A helical surface that carries nonpolar side chains right next to a cluster of glutamates poses two chemical problems at once. A binder has to cover the greasy stretch closely enough to displace water, while leaving the neighbouring carboxylates either solvated or paired with hydrogen-bond donors. The surface in this case belonged to a Micromonospora protein annotated as a flavin reductase, possibly just one domain of it, and the binder was a 125-residue nanobody. All structures and binding outcomes described here came from computational prediction, not from measurement.

Target sequence: MSSGPVEHVASRPTWRCRACGTAWPCSPAKLRLLAEYRENLPNLMVYLVTLREEAAEQLAGLGGSEPPTDLHRRFTDWVPARPR

Starting nanobody: EVQLVESGGGLVQPGGSLRLSCAASGFTLSRYFMAWFRQAPGKEREGVSGIFSRSGSTYYADSVKGRFTISSDNAKNTVYLQMNSLRPEDTAVYYCARRDLGSGISPSFEEGFYWGKGTLVTVSS

Computed backbone of the complex, before any changes:
């Protein structure tokens, strides 16, 4: 019986979603973030940029055979210029 | 003790320029993501620009892109925000902030920054 939290948050240092196992931010996390910051997308952008920089350092620190290459697209480029 | 001291605010006419400084002490600025936020009267604080000196990454909000430039001087442990082509809607208290990525577990947005005291910029004819 699993009753632990099923929240779409990132695991460190791998940056996979704890709930669905895909690369964070997953689609549910993106929807939550857009809803939470709909009145203040510049704050969301600063937050995501800080997470992108953290993830870049942590993913590189895993001794990976490839440095992460699409972190801009993954973390920030999905944010619309205006709320929907 | 960690301190962020903003300076350089003032009254300026539309189209004018100001340079804000954020002098940091008690930590090595280049090891942290540093950001500028602003808060106009009656509004929520909003992100303006950010810089991470180790990676060279910068960020600008769309409303200031092309007009504002963030930079750092690691020898002086200081972050700057050059603000050109200022508009009345840029009027706000500007805050320097340090991102505390290593200070705790998944803090809320506001708890994840160490905030300076702010410097007032007024753009008015």

Residues are numbered sequentially along each chain, not by an antibody scheme. In the starting model, the nanobody's framework residue F37 lay against target V46, while the backbone at R45 and G47 hydrogen-bonded to the target's N40 and N43. F33 in CDR1 covered target V49, T50 and E53. CDR2 spanned both kinds of surface, with Y59 on the nonpolar side and F52, R54, S55 and S57 facing the target's E53 and E57. From CDR3, R99, L101 and F109 reached target N43, Y47, T50 and E54. Each variant was built on, and compared with, the best design up to that point, called the parent.

The first variant carried F52Y in CDR2, and its predicted affinity was higher than that of the starting design. The phenylalanine had rested against target E53 and E57. Tyrosine kept both contacts and added a hydrogen bond to E57. A phenyl ring can cover the methylene groups of a glutamate but has no strong donor for its carboxylate, so the added hydroxyl was the likely source of the gain. This variant became the parent.

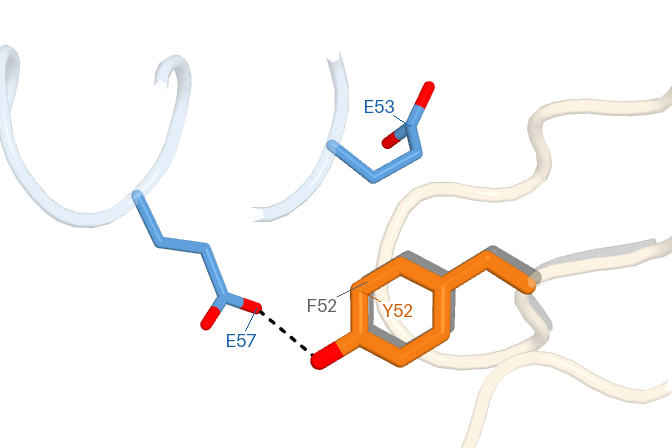
F52Y beside target E53 and E57, with the old side chain in gray, the new one in orange and target residues in blue. Dashes in these pictures mark polar contacts in a single prediction; a bond that most other predictions lack is treated as absent in the text.

G104P and I105L were introduced together in CDR3, and the modelled interface improved. Proline, like the glycine before it, only grazed target R12. At position 105, isoleucine had touched target V9, whereas leucine settled among A10, R12, W15 and L51. The backbone of nanobody S103 also gained a hydrogen bond to R12. Proline may have stiffened the loop, and leucine may have fitted this largely nonpolar patch better, but their contributions could not be separated. Both replacements were carried forward.

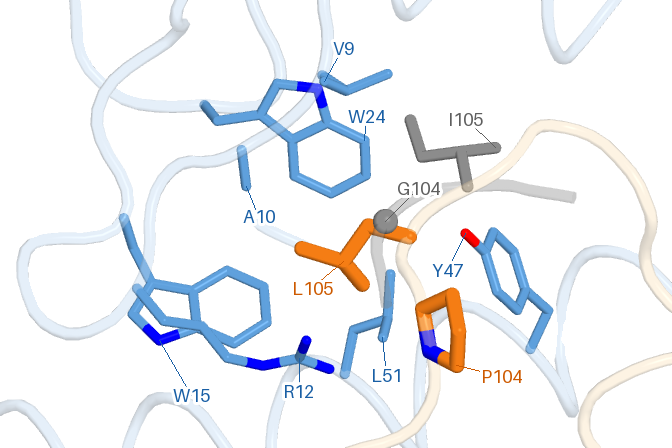
G104P and I105L, with target residues including V9, A10, R12, W15 and L51.

A variant combining F33M in CDR1 with the reversion Y52F was predicted to bind much more weakly than the parent. F33 had covered target V49, T50 and E53, but methionine reached only T50. The phenylalanine at 52 now lay against V49, T50 and E53, with no contact or hydrogen bond to E57, and nanobody S57 no longer rested against E53. The ring at 52 seemed to have slipped toward the surface left uncovered by the slimmer methionine. Either replacement could have contributed to the loss, and neither was kept.

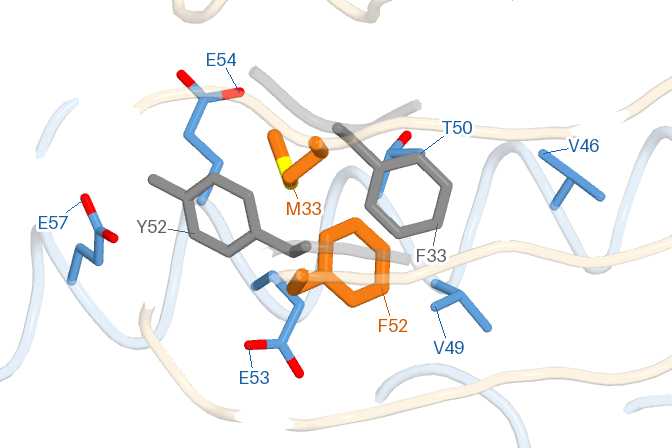
F33M and Y52F, with target residues including V49, T50, E53 and E57.

With the single CDR3 replacement S103I, predicted affinity was far lower. The backbone hydrogen bond from serine to target R12 disappeared, and isoleucine found no lasting contact, although nanobody R99 gained a hydrogen bond to target T50. A bulky, β-branched residue may have changed the shape the loop preferred, but the contacts alone did not account for so large a drop. Serine stayed.

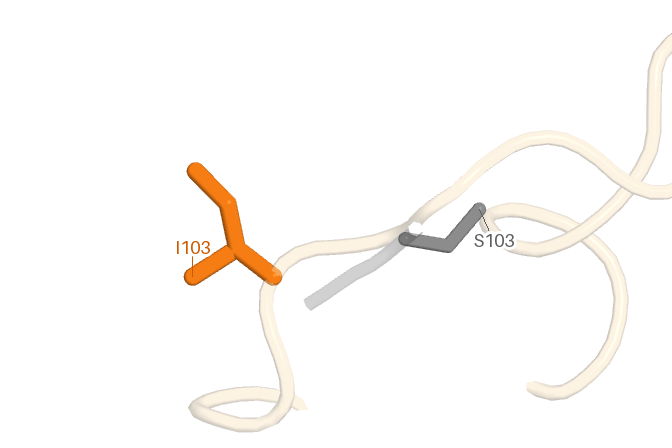
S103I, with the earlier binder laid onto the new pose and no target residue close enough to be drawn.

When S57P in CDR2 was paired with R99K in CDR3, the modelled interface deteriorated sharply. S57 had both touched target E53 and hydrogen-bonded to it, whereas proline, which has no donor and restricts the backbone, made no stable contact. R99 had lain against target Y47 and T50. Lysine retained only T50 and brought its positive charge close to the target's R12. Both the lost contacts and the repulsion were plausible causes, and the pair was discarded.

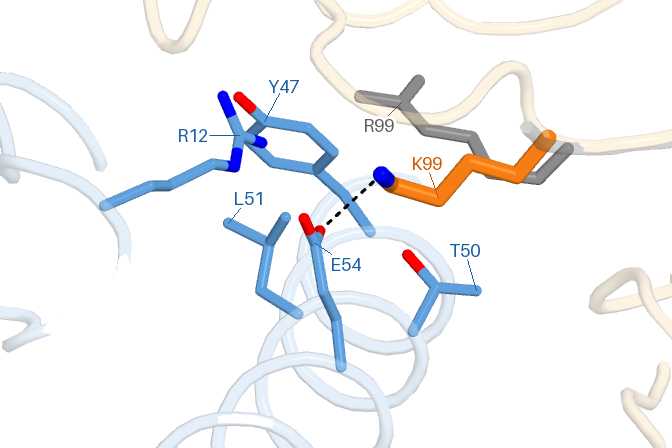
R99K, with target residues including R12, Y47 and T50.

The next variant, R54S in CDR2 with L101S in CDR3, was predicted to bind more weakly. R54 had formed a salt bridge with target E57, and L101 had leaned against target E54. Neither serine maintained any contact, presumably because so short a side chain could not reach the helix from either position. How the cost was divided between the ionic and the nonpolar contact remained unknown. The parent was unchanged.

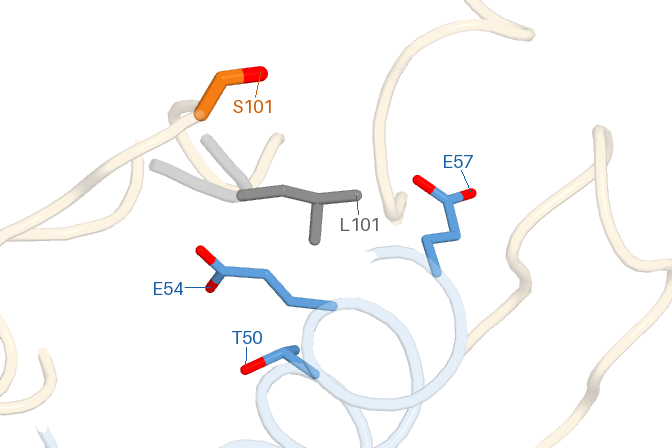
L101S, with target T50, E54 and E57.

Y59M in CDR2 and L105M in CDR3 together gave a variant that was predicted to bind more tightly. M59 covered the same target residues as the tyrosine had, M45, V46 and V49, a nonpolar patch that a flexible thioether chain could reasonably suit. M105, in contrast, gave up all the contacts that leucine had made. Elsewhere on the nanobody, D62 met target A81 and L101 now lay against T50 and E53, while R99 left Y47 and S103 lost its hydrogen bond to R12.

The gain could not be assigned to either methionine. It did suggest that the contacts between the CDR3 tip and the target's N-terminal segment were dispensable, and therefore that losing the R12 bond had not been the whole problem with S103I. Both replacements entered the new parent.

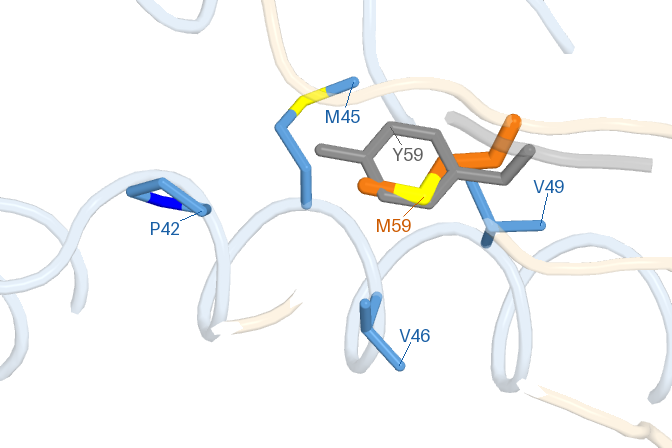
Y59M, with target P42, M45, V46 and V49.

F109L, alone in CDR3, made the modelled interface deteriorate severely. In the parent, F109 was nestled among target Y37, N43, V46 and Y47, whereas leucine reached only N43 and Y47. Nanobody R99 regained Y47, but D62 and L101 lost their contacts with A81, T50 and E53. Since leucine is also hydrophobic, the result suggested that this hollow needed the broad, flat shape of a phenyl ring, and that filling it helped seat other parts of the binder. Phenylalanine was retained.

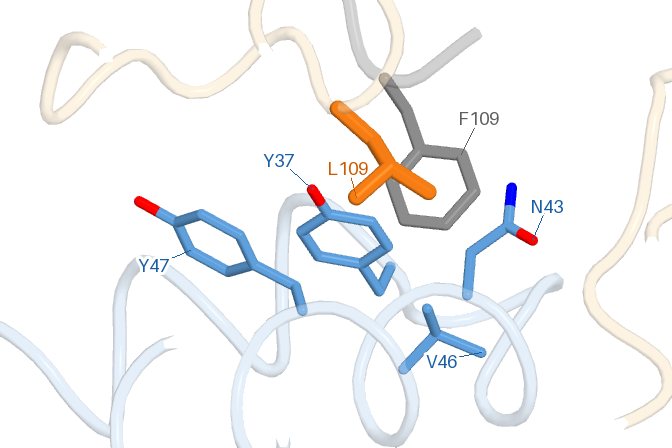
F109L, with target Y37, N43, V46 and Y47.

For T58D in CDR2, predicted affinity was lower than the parent's. Neither threonine nor aspartate made persistent contact with the target, so the contacts offered no explanation. Extra negative charge on a loop facing glutamates could have mattered, as could the loss of a residue that favors β-strands, but both ideas were conjecture. The replacement was dropped.

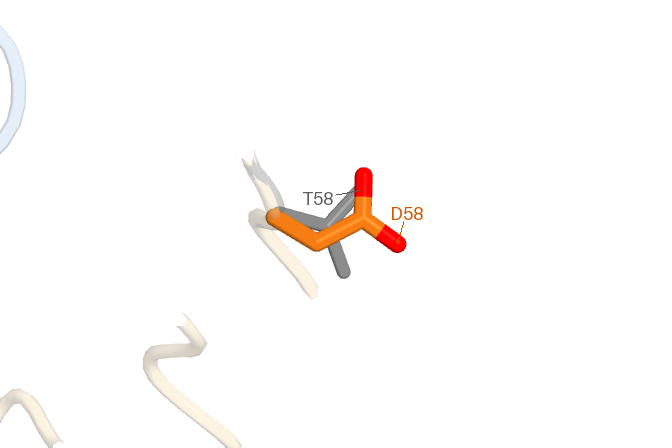
T58D, with no target residue close enough to be drawn.

One position earlier, S57E produced a variant that was predicted to bind far more weakly. The model could not place it reliably on the target, so there were no new contacts to read. The parent's serine sat directly against target E53 and hydrogen-bonded to it. A glutamate there would have pressed a larger, negatively charged group toward another carboxylate, making crowding and repulsion the probable causes. S57 remained.

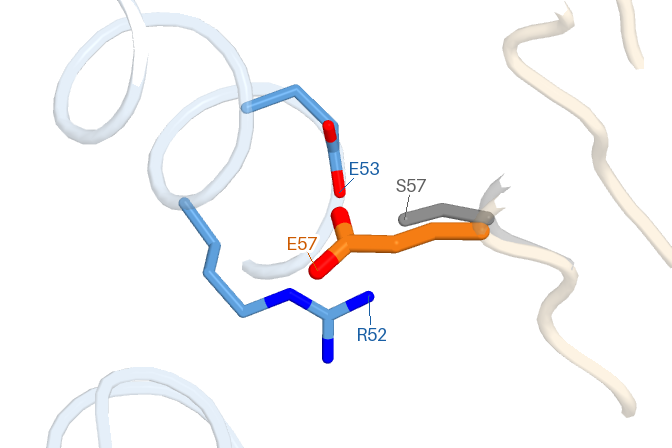
S57E, with the variant laid onto the earlier design's pose beside target R52 and E53.

S57A combined with L101W left predicted affinity essentially unchanged. Alanine still touched target E53, though without a hydrogen bond. Tryptophan lay against target E53 and E54, where leucine had covered T50 and E53. The nanobody gained backbone hydrogen bonds from G102 to E54 and from S103 to R12, along with a contact between R99 and Y47, while D62 lost A81. Either the serine hydroxyl contributed little or the tryptophan had compensated for it. With no net advantage, the variant did not displace the parent.

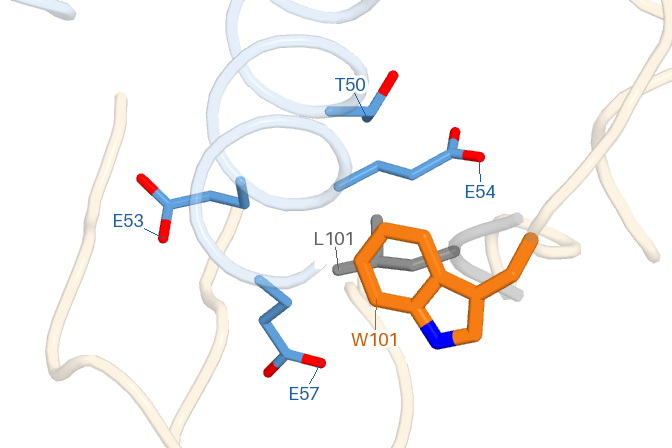
L101W, with target T50, E53, E54 and E57.

With R54K and R99Q together, the modelled interface deteriorated drastically. No trustworthy bound arrangement emerged. In the parent, R54 paired with target E57 and R99 lay against target T50. Lysine preserved the charge but lacked arginine's forked, planar hydrogen-bonding group, while glutamine was both shorter and neutral. Either change might have undermined the interface, and both arginines were kept.

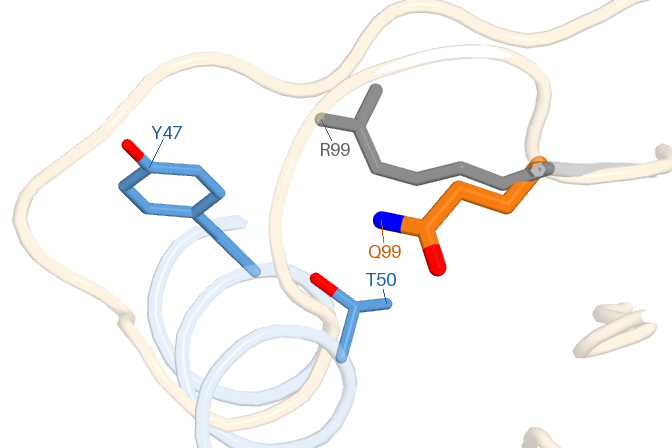
R99Q, with the variant laid onto the earlier design's pose beside target Y47 and T50.

L101W was also tried alone, and the variant was predicted to bind about as tightly as the parent. The indole again rested against target E53 and E54 and gave up T50. Nanobody G102 hydrogen-bonded to E54 through its backbone, F33 gained E53 and R99 gained Y47, but D62 lost A81 and F109 lost V46. The larger side chain appeared to trade contacts without adding strength, and leucine stayed. Because the outcome was similar with serine or alanine at 57, that position seemed to depend more on small size than on its hydrogen bond.

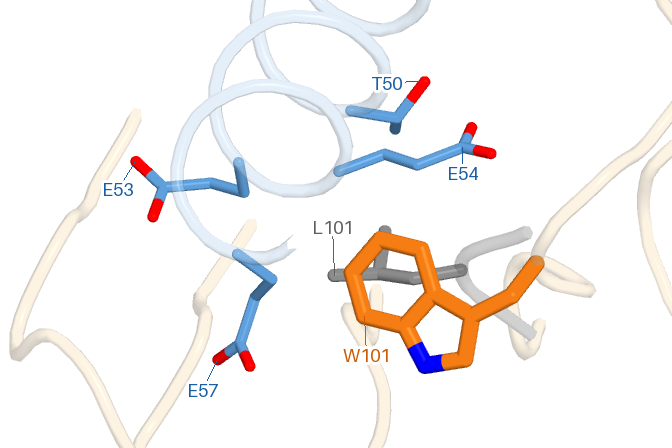
L101W as a single replacement, with target T50, E53, E54 and E57.

Predicted affinity was much lower for a variant carrying F33T in CDR1 and T58N in CDR2. Its position on the target was too uncertain for contacts to be assigned. F33 had covered target V49 and T50, a surface that a small, polar threonine would probably have left exposed. T58 had no regular contact, but the earlier result with aspartate meant that its replacement could not be assumed harmless. Neither change was adopted.

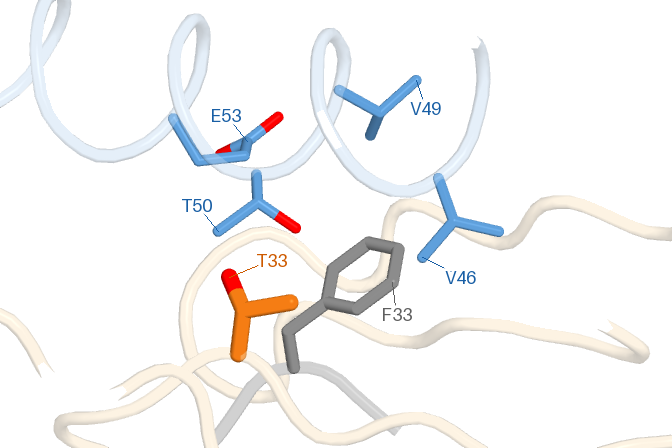
F33T, with target V46, V49, T50 and E53.

Y52F together with F109H was predicted to bind far more weakly. F52 stayed against target E53 and E57 but could not form the hydrogen bond. Histidine kept only target N43 from the hollow that F109 had filled, consistent with a smaller, more polar ring fitting it poorly. The whole nanobody shifted: M105 met target V9 and W24, and P107 met E36, while D62 lost A81 and L101 lost E53. The new peripheral contacts evidently did not compensate, and the parent stood.

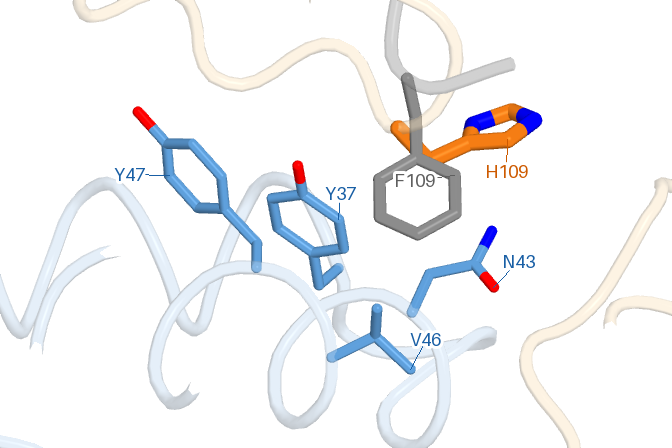
F109H, with target Y37, N43, V46 and Y47.

When Y52F was paired with F109L, the modelled interface again deteriorated greatly. This time no dependable binding geometry was found. The variant lacked both the hydroxyl that had bonded to target E57 and the ring that had fitted among target Y37, N43, V46 and Y47. F109L alone had been very costly while still yielding a bound model, so weakening both ends of the site may have left too little to fix the orientation. It was not carried forward.

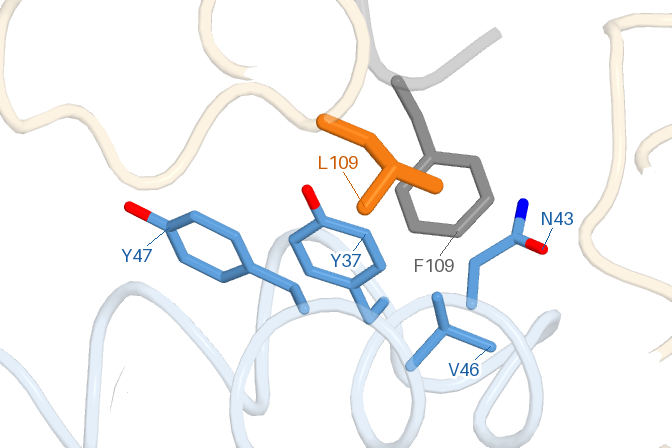
F109L, with the target's Y37, N43, V46 and Y47 drawn.

The best design overall was thus the parent that arose from Y59M and L105M. It differed from the starting nanobody by F52Y, Y59M, G104P and I105M. Its predicted affinity was far higher than that of the start, and its interface was modelled with confidence.

Final nanobody: EVQLVESGGGLVQPGGSLRLSCAASGFTLSRYFMAWFRQAPGKEREGVSGIYSRSGSTMYADSVKGRFTISSDNAKNTVYLQMNSLRPEDTAVYYCARRDLGSPMSPSFEEGFYWGKGTLVTVSS

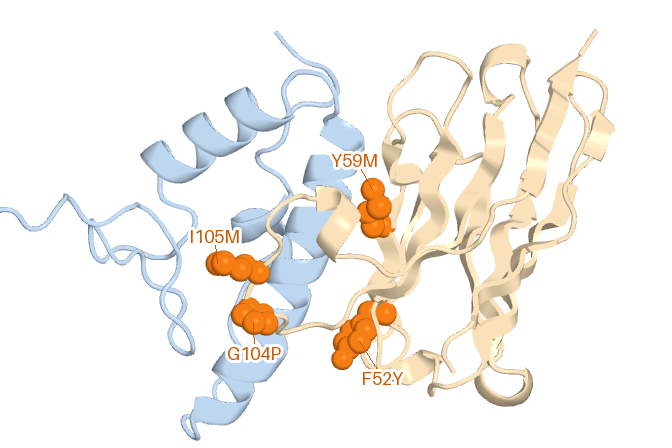
The whole final complex, with the target in pale blue, the binder in pale orange and the side chains that differ from the start as orange spheres.

Taken together, the predictions favored close nonpolar coverage of the target's helical face, with donors and positive charge at its acidic end. The clearest requirements on the binder were phenylalanine at 109, filling the hollow formed by target Y37, N43, V46 and Y47, and tyrosine at 52, hydrogen-bonding to target E57. A small residue suited position 57 beside target E53, and either leucine or tryptophan served at 101. Support for F33 over target V49 and T50, M59 over M45, V46 and V49, R54 opposite E57 and R99 against T50 came only from paired replacements, as did that for P104 and M105. The framework contacts with target N40, N43 and V46, and the bond from S55 to E53, persisted but were never tested.

The predictions disfavored acidic residues at binder positions 57 and 58, isoleucine at 103, and a smaller side chain at 109. Less certainly, they also argued against proline at 57, shrinking the residue at 33, and replacing either arginine. Extra contacts at the edge of the site did not reliably raise predicted affinity, and the favored designs kept the central helix covered and its E57 paired.